Mutating an antibody Fv against a UbiC transcription regulator-associated domain

The target was a UbiC transcription regulator-associated domain-containing protein from a Candidatus Rokubacteria bacterium.

Target sequence: MNRQYYALTSQNPQLLGWRIVGLGVTAAEAERVAIATLPPLRADDLFAQTDHRNLRIVSRTEARRRYGITDHVVTSYYETDADRFLGDHQEA

Starting heavy and light chains, each numbered sequentially: VH: QVQLQQSAAELARPGASVKMSCKASGYTFTNHAMHWIKQRPGQGLEWIGYILPRYGDAEYNQKFRDKTTLTADKSSSTAYMQLSSLTSEDSAVYYCARQYNPDIAFAYWGQGTLVTVSA VL: QAVVTQESALTTSPGETVTLTCRSSTGAVTTSDYPNWVQEKPDHLFTGLIGGTSIRVPGVPARFSGSLIGDKAALTITGAQTEDEAIYFCALDTADYSVFGGGTKLTVL

Modelled complex:
């Protein structure tokens, strides 16, 4: 069964790129997986707030097109794919 | 400094193939998609496709799928485009353009490679 | 695929504000079309300006801004300068394809 949707987030997209935190056949499934994977949203947890705020649910085609993400990469939410489509600080 | 240095102009006969290059510097080559764009006089710009250099995956505009092959060499930080079965319709300037992030597809451009197809 | 339509030419003066537009044949341009703007100067010198509707490429002067106005994407140059005389292309970068408009020749007199 092909995965059709990816949930992506980042602490800092410019520095760290985007990481996969959910997958699913539907957008709703990918989102449910992501919410279960991320730390709970709490008022005193700025890292959790950032990850939840930056959460994006994208189709497989869009993940590939805009993020360079294939369906063979499964990462923890602490692992970064900094070598994927990251804006490089050295460009300035 | 981000730089995309494209290969020299090509003169080719109908039916031949040409392969042009786009050498990248000033950034991590495997971290950014590379797009290819065609410009014919009076016809504006046409998007050809892109390559993801890390894994070598390419996607094409359907118009160009049977015409073009996109490849990349990570060791030399170079993207390539091959045009096959050349016709006069392939005479154009071809550009590589680096994607910056998910929002900005066409941030940095090479200087273009002129392809002239003549009998 | 969509046909992307831009004004063929516009004229402005130094210090004036000018807005270029980008229309899609398939309907209203939205943020999901990820409008990009690219500048072409003489001898095929291409520079990216804007992507994702309004996000500037690093180093692009702040006088260039992007937005959605009605059903169109828009590039606004606030306080045009003589070096802004160029051809400006809009591109809609959808999930399935990218398509360029025909370009707008901006003259700054």
């Amino acid at each position: 069964m092909n995965r059709q949707y990816y949930a992506l987030t980042s602490q800092n997209p410019q520095l760290l790129g985007w990481r996969i935190v959910g997958l699913g056949v539907t957008a709703a499934e990918a989102e449910r997986v992501a919410i279960a994977t991320l730390p709970p949203l709490r008022a005193d947890d700025l890292f959790a707030q950032t990850d939840h705020r930056n959460l994006r649910i994208v189709s497989r085609t869009e993940a590939r097109r805009r993020y360079g993400i294939t369906d063979h990469v499964v990462t923890s939410y602490y692992e970064t794919d900094a070598d994927r489509f990251l804006g490089d600080h050295q460009e300035a | 400094q981000v730089q995309l240095q494209q290969s020299a102009a090509e003169l080719a006969r109908p039916g031949a193939s040409v392969k042009m290059s786009c050498k990248a510097s000033g950034y991590t080559f495997t971290n950014h998609a590379m797009h290819w764009i065609k410009q014919r006089p009076g016809q504006g710009l046409e998007w050809i496709g892109y390559i993801l250099p890390r894994y070598g995956d390419a996607e094409y505009n359907q118009k160009f799928r049977d015409k073009t092959t996109l490849t990349a060499d990570k060791s030399s930080s170079t993207a390539y485009m091959q045009l096959s079965s050349l016709t006069s319709e392939d005479s154009a300037v071809y550009y590589c353009a680096r994607q910056y992030n998910p929002d900005i597809a066409f941030a940095y451009w090479g200087q273009g490679t002129l392809v002239t197809v003549s009998a | 695929q969509a046909v992307v339509t831009q004004e063929s030419a516009l004229t402005t003066s130094p210090g004036e504000t000018v807005t270029l537009t980008c229309r899609s044949s398939t309907g209203a341009v939205t943020t999901s079309d990820y409008p990009n703007w690219v500048q072409e100067k003489p001898d095929h010198l291409f520079t990216g300006l804007i992507g994702g509707t309004s996000i500037r490429v690093p180093g692009v002067p702040a006088r260039f801004s992007g937005s959605l106005i009605g059903d169109k994407a828009a590039l606004t140059i606030t306080g045009a300068q003589t070096e802004d005389e160029a051809i400006y292309f809009c591109a809609l970068d959808t999930a399935d394809y990218s398509v360029f408009g025909g370009g707008t020749k901006l003259t700054v007199l």

All structures and effects on binding below are computed predictions, presumably reasonable guesses, and none was measured.

In step 1, heavy T28V was evaluated for its effect on binding, and the predicted call was neutral. The threonine, in CDR-H1, had no steady contact with the target, and the similarly sized valine only grazed target D83. The pose shifted and heavy Y55 came to rest on target V73, with no net benefit. The starting sequence remained the working design.

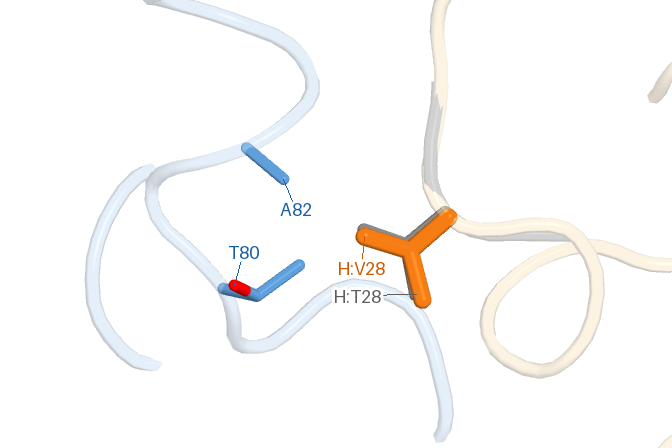
Heavy T28V near target T80 and A82, with the old binder laid onto the new pose; in the close-ups the old side chain is gray, the new one orange and target residues blue. Each close-up shows one of several predicted models, with close polar atoms joined by dashes; the text follows the consensus of the predictions, so the two can differ.

In step 2, the heavy L52V variant was predicted to keep about the affinity of the working design. This CDR-H2 leucine had packed on target G68, whereas the shorter valine lay against target R65 in a shifted pose. Heavy A33 also reached target R65, heavy R54 hydrogen-bonded to the target G68 backbone, and heavy Y55 replaced heavy D57 against target R64. However, heavy W47 left target R65, and heavy E59 lost its salt bridge to target R64. The gains and losses apparently cancelled, and leucine stayed.

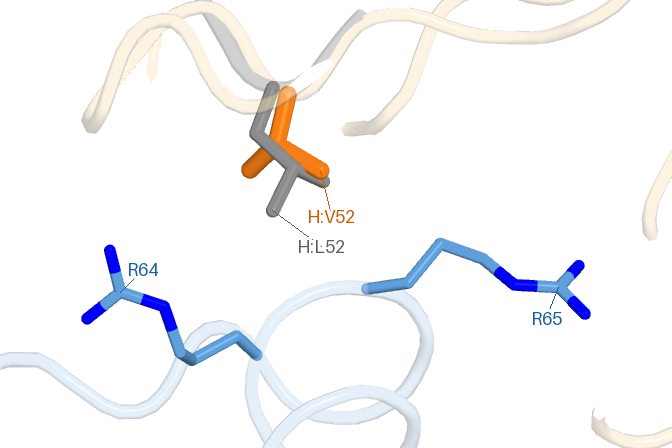
Heavy L52V with target R64 and R65, the old binder laid onto the new pose.

In step 3, the computed outcome of heavy Y50R was a large loss of binding. The CDR-H2 tyrosine had packed on target R65, and with arginine there the complex could not be modelled with confidence. The mutation probably both removed a flat surface for the target arginine to rest on and put a positive charge beside target R64 and R65. It was dropped.

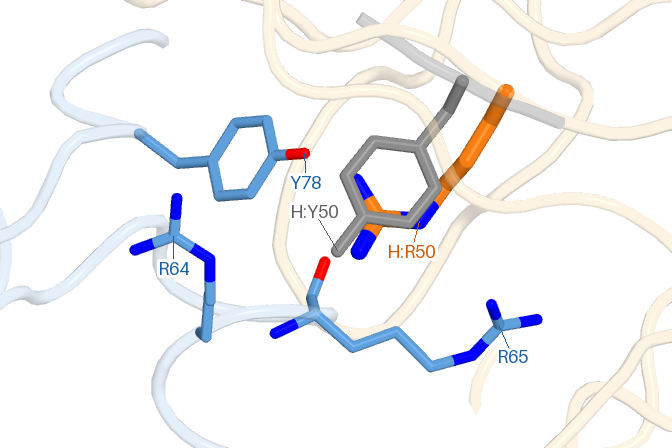
Heavy Y50R with target R64, R65 and Y78.

In step 4, heavy Y100F was assessed, and the prediction was neutral. The CDR-H3 tyrosine had hydrogen-bonded to target Q14 and packed on target E91, while phenylalanine held no steady contact. Those interactions seemed to be worth little in this pose, at least with an aromatic ring still in place. Tyrosine was retained.

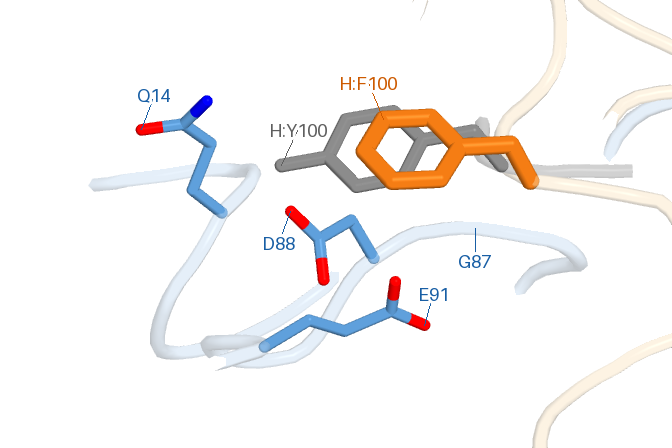
Heavy Y100F with target Q14, G87, D88 and E91.

In step 5, the heavy N31P variant was predicted to gain a great deal of affinity. The CDR-H1 asparagine had made no lasting contact, but proline packed on target L16 and G17, where a helix gives way to a loop. The pose shifted and its neighbours joined in: heavy T28 packed on target L15, and heavy H32 lay against target Q14 and hydrogen-bonded to its backbone. Proline's compact, nonpolar ring likely suited this patch, and its restricted backbone may have held CDR-H1 in a fitting shape. The variant became the working design.

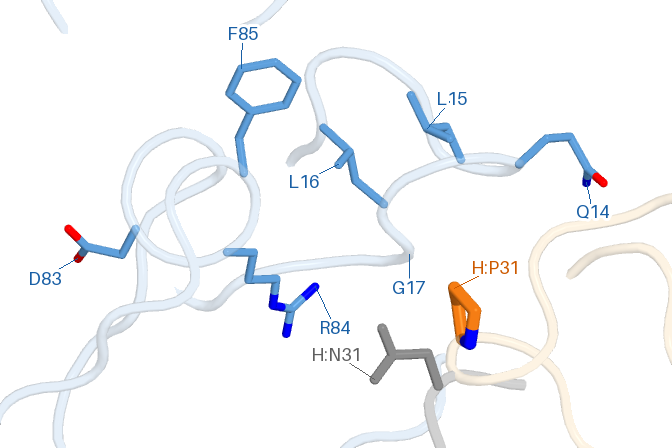
Heavy N31P with target Q14, L15, L16, G17, D83, R84 and F85.

In step 6, the modelled outcome of heavy Y55L was a steep loss of binding. In CDR-H2, tyrosine had covered target H72 and V73, whereas leucine packed on target T70 instead. A new backbone hydrogen bond from light A95 to target R65 did not make up for it. Leucine presumably lacked the reach and broad face needed to span the histidine and valine, and the mutation was set aside.

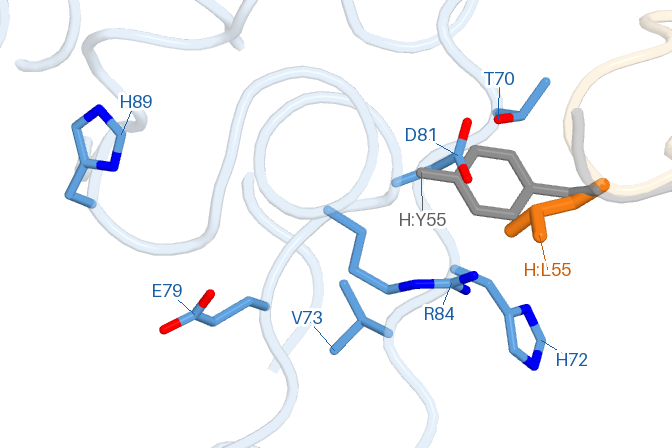
Heavy Y55L with target T70, H72, V73, E79, D81, R84 and H89.

In step 7, heavy Y50F was evaluated, and the predicted call was unfavorable. Phenylalanine packed on target R65 as tyrosine had, but the pose shifted and heavy T28 came away from target L15. Keeping the ring appeared less damaging than introducing arginine. The hydroxyl may have helped set the pose, although no contact of its own showed how. Tyrosine stayed.

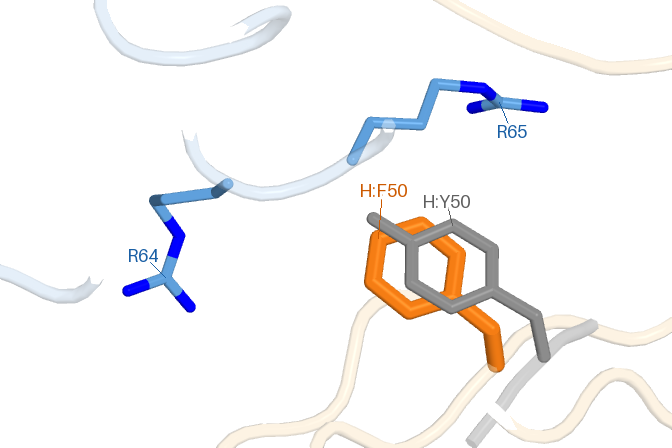
Heavy Y50F with target R64 and R65.

In step 8, the heavy Y100M variant was expected to lose much of its affinity. In the working design the tyrosine now packed on target Q14 and hydrogen-bonded to it through its own backbone. Methionine gave no reliable model of the complex. Given the earlier tolerance of phenylalanine, a rigid ring may have supplied something that a flexible hydrophobic chain could not. The mutation was not kept.

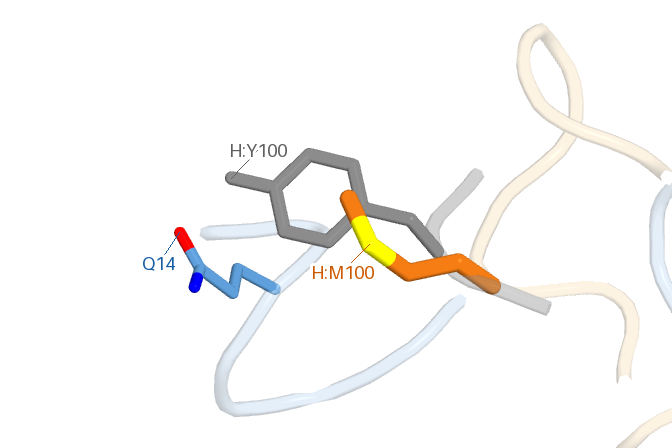
Heavy Y100M with target Q14.

In step 9, the predicted outcome of heavy Y100P was a large loss of binding. Proline kept neither the packing nor the backbone hydrogen bond with target Q14, and heavy R98 lost its own hydrogen bond to that residue. Proline has no amide hydrogen to donate and, besides removing the aromatic ring, may have bent CDR-H3 out of position. The working design was unchanged.

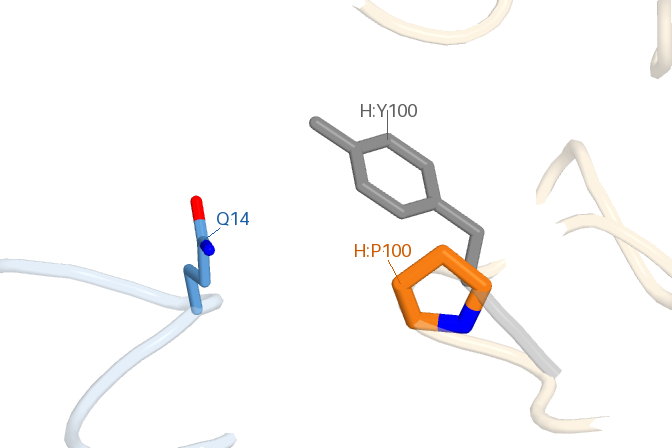
Heavy Y100P with target Q14.

In step 10, light Y34F was assessed, and the computed effect on binding was unfavorable. This CDR-L1 tyrosine had packed on target R66 and hydrogen-bonded to target E62. Phenylalanine preserved the packing but had no hydroxyl to offer the glutamate, so the missing hydrogen bond was the likely cost. Tyrosine was kept.

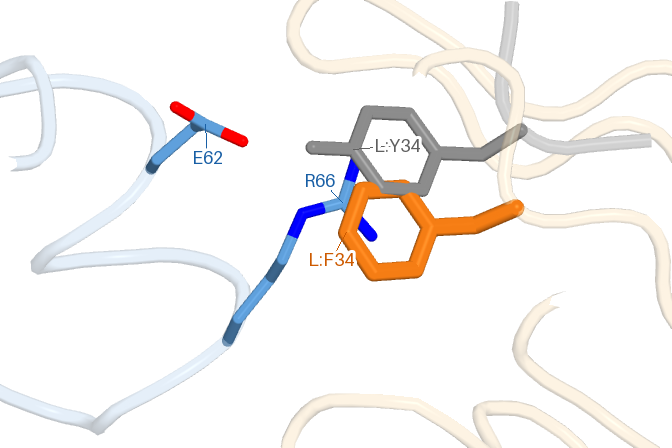
Light Y34F with target E62 and R66.

In step 11, the light A95D variant was predicted to gain affinity. The CDR-L3 alanine had only brushed target T61, R65 and R66. Aspartate packed on target T61 and formed a salt bridge with target R66, which light D93 also engaged. A second carboxylate plausibly suited this arginine-rich helix, turning a marginal position into a useful one. The mutation joined heavy N31P in the working design.

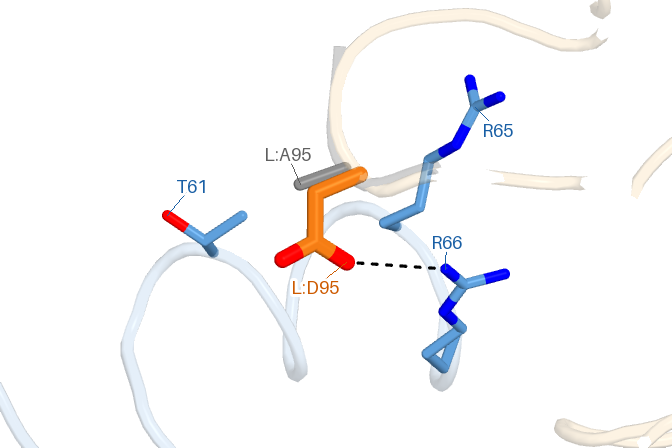
Light A95D with target T61, R65 and R66.

In step 12, the modelled outcome of light T94D was a severe loss of binding. The backbone of this CDR-L3 threonine had hydrogen-bonded to target R65, while aspartate made no steady contact. Light D93 lost its backbone hydrogen bond to target R66, and light D95 lost both its salt bridge and its packing. Heavy P102 gained a backbone hydrogen bond to target R66, evidently too little to compensate. An unbroken run of aspartates from light 93 to 96 may have distorted the loop through charge repulsion. Threonine stayed.

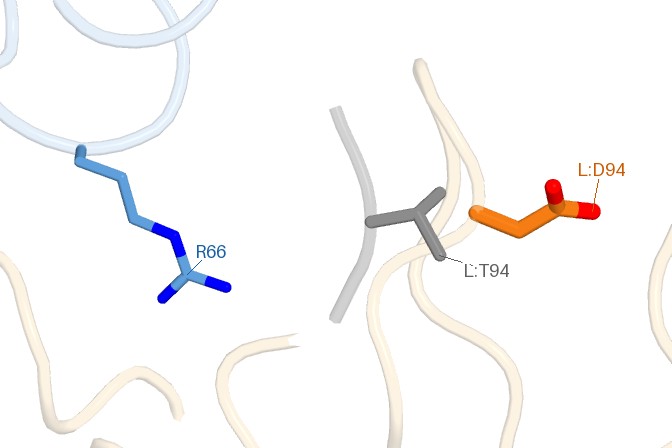
Light T94D with target R66.

In step 13, heavy L52Y was evaluated, and the predicted call was favorable. Where leucine had packed only on target G68, tyrosine lay against target R65, G68 and T70 and hydrogen-bonded to the backbone of target R65, R66 and G68. Heavy P102 also gained packing on target W18, and light T94 a backbone hydrogen bond to target R66. A helix end leaves backbone groups exposed, and a long ring with a polar tip could probably reach them as neither leucine nor valine could. The mutation was added to the working design.

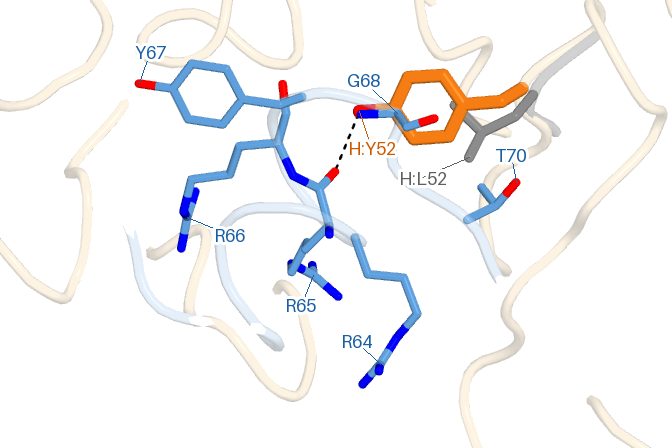
Heavy L52Y with target R64, R65, R66, Y67, G68 and T70.

In step 14, the heavy Y52W variant was expected to hold about the same affinity. Tryptophan traded the tyrosine's hydrogen bonds for one to the target R64 backbone, and packed on target R66, Y67, G68 and T70. The site seemed to accept either large aromatic with a hydrogen-bonding group, the wider ring perhaps making up for reduced polar contact. With no clear gain, tyrosine remained.

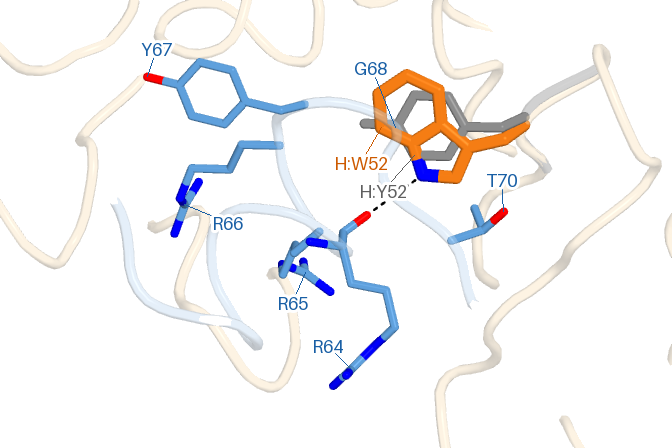
Heavy Y52W with target R64, R65, R66, Y67, G68 and T70.

In step 15, the computed outcome of heavy Y100N was a large loss of binding. Asparagine held none of the tyrosine's contacts with target Q14, and heavy P102 came off target W18. Of the replacements tried here, only phenylalanine had been tolerated, albeit in the earlier pose. Since it had no steady target contact either, the ring may have mattered partly by supporting the shape of CDR-H3. The mutation was discarded.

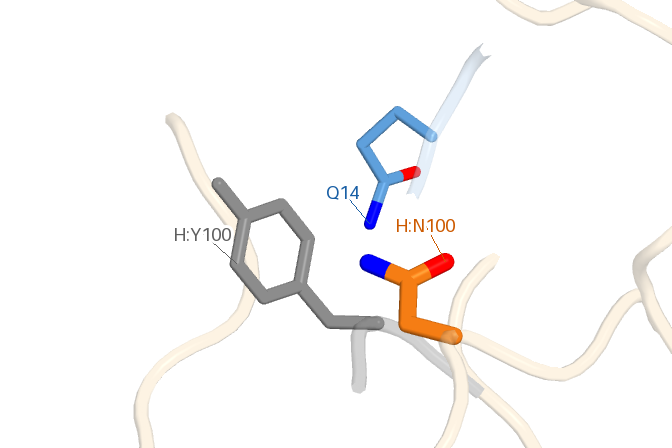
Heavy Y100N with target Q14.

In step 16, light D96E was assessed, and the prediction was neutral. Both acids only skimmed target R65 from CDR-L3. The charge was conserved and the extra length brought no new interaction, which probably explained the lack of change. Aspartate was retained.

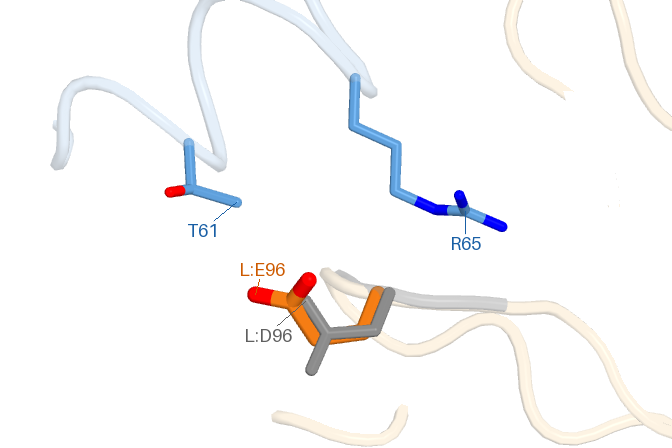
Light D96E with target T61 and R65.

In step 17, the heavy T28I variant was predicted to keep roughly the affinity of the working design. Isoleucine packed on target L15 just as threonine had. As with valine earlier, a more hydrophobic branched side chain brought no evident advantage, suggesting a tolerant position. Threonine stayed.

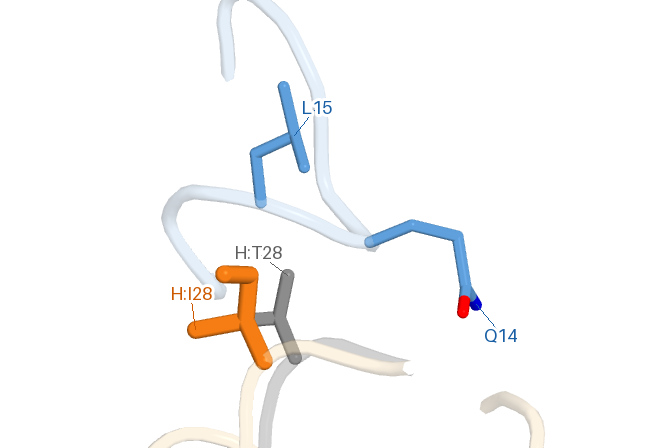
Heavy T28I with target Q14 and L15.

In step 18, the modelled outcome of heavy P102D was a sharp loss of binding. This CDR-H3 proline had nestled against target W18, R66 and Y67, and with aspartate the placement of the antibody became uncertain. Despite the nearby arginine, a carboxylate was probably a poor match for two aromatic side chains, and losing proline may also have loosened the loop. It was not adopted.

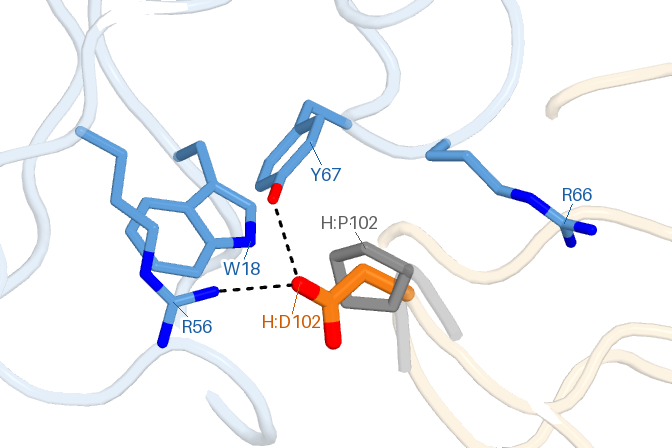
Heavy P102D with target W18, R56, R66 and Y67.

The best design overall carried heavy N31P+L52Y and light A95D. It was predicted to bind far better than the starting design, and its interface was modelled with confidence.

Final sequences: VH: QVQLQQSAAELARPGASVKMSCKASGYTFTPHAMHWIKQRPGQGLEWIGYIYPRYGDAEYNQKFRDKTTLTADKSSSTAYMQLSSLTSEDSAVYYCARQYNPDIAFAYWGQGTLVTVSA VL: QAVVTQESALTTSPGETVTLTCRSSTGAVTTSDYPNWVQEKPDHLFTGLIGGTSIRVPGVPARFSGSLIGDKAALTITGAQTEDEAIYFCALDTDDYSVFGGGTKLTVL

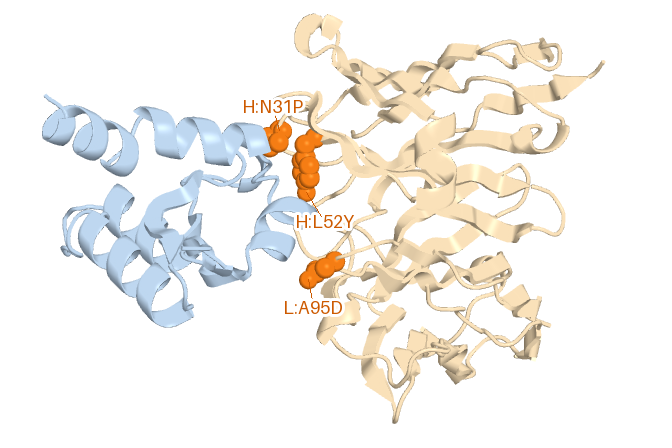
The whole final complex, with the target pale blue, the binder pale orange and the side chains that differ from the start as orange spheres.

The predictions favored a binder that held two parts of the target at once. The main one was the helix bearing target R64, R65 and R66, with the loop after it. Its arginines took acids at heavy E59, light D93 and light D95, aromatic packing from heavy W47, heavy Y50 and light Y34, and backbone hydrogen bonds from CDR-L3. Tyrosine was preferred to phenylalanine at both heavy 50 and light 34, the latter bonding to target E62. The helix end favored tyrosine or tryptophan at heavy 52, and target H72 and V73 favored tyrosine over leucine at heavy 55.

The second part ran from target Q14 to W18. Here the predictions favored proline at heavy 31 against target L16 and G17, an aromatic ring at heavy 100 beside target Q14, and proline at heavy 102, linking target W18 to R66 and Y67. Heavy 28 and light 96 tolerated the modest changes tried. The predictions argued against positive charge at heavy 50, nonaromatic residues at heavy 55 or 100, and aspartate at light 94 or heavy 102. Even beside these arginines, added negative charge was favored only where it made a salt bridge and left the existing contacts intact.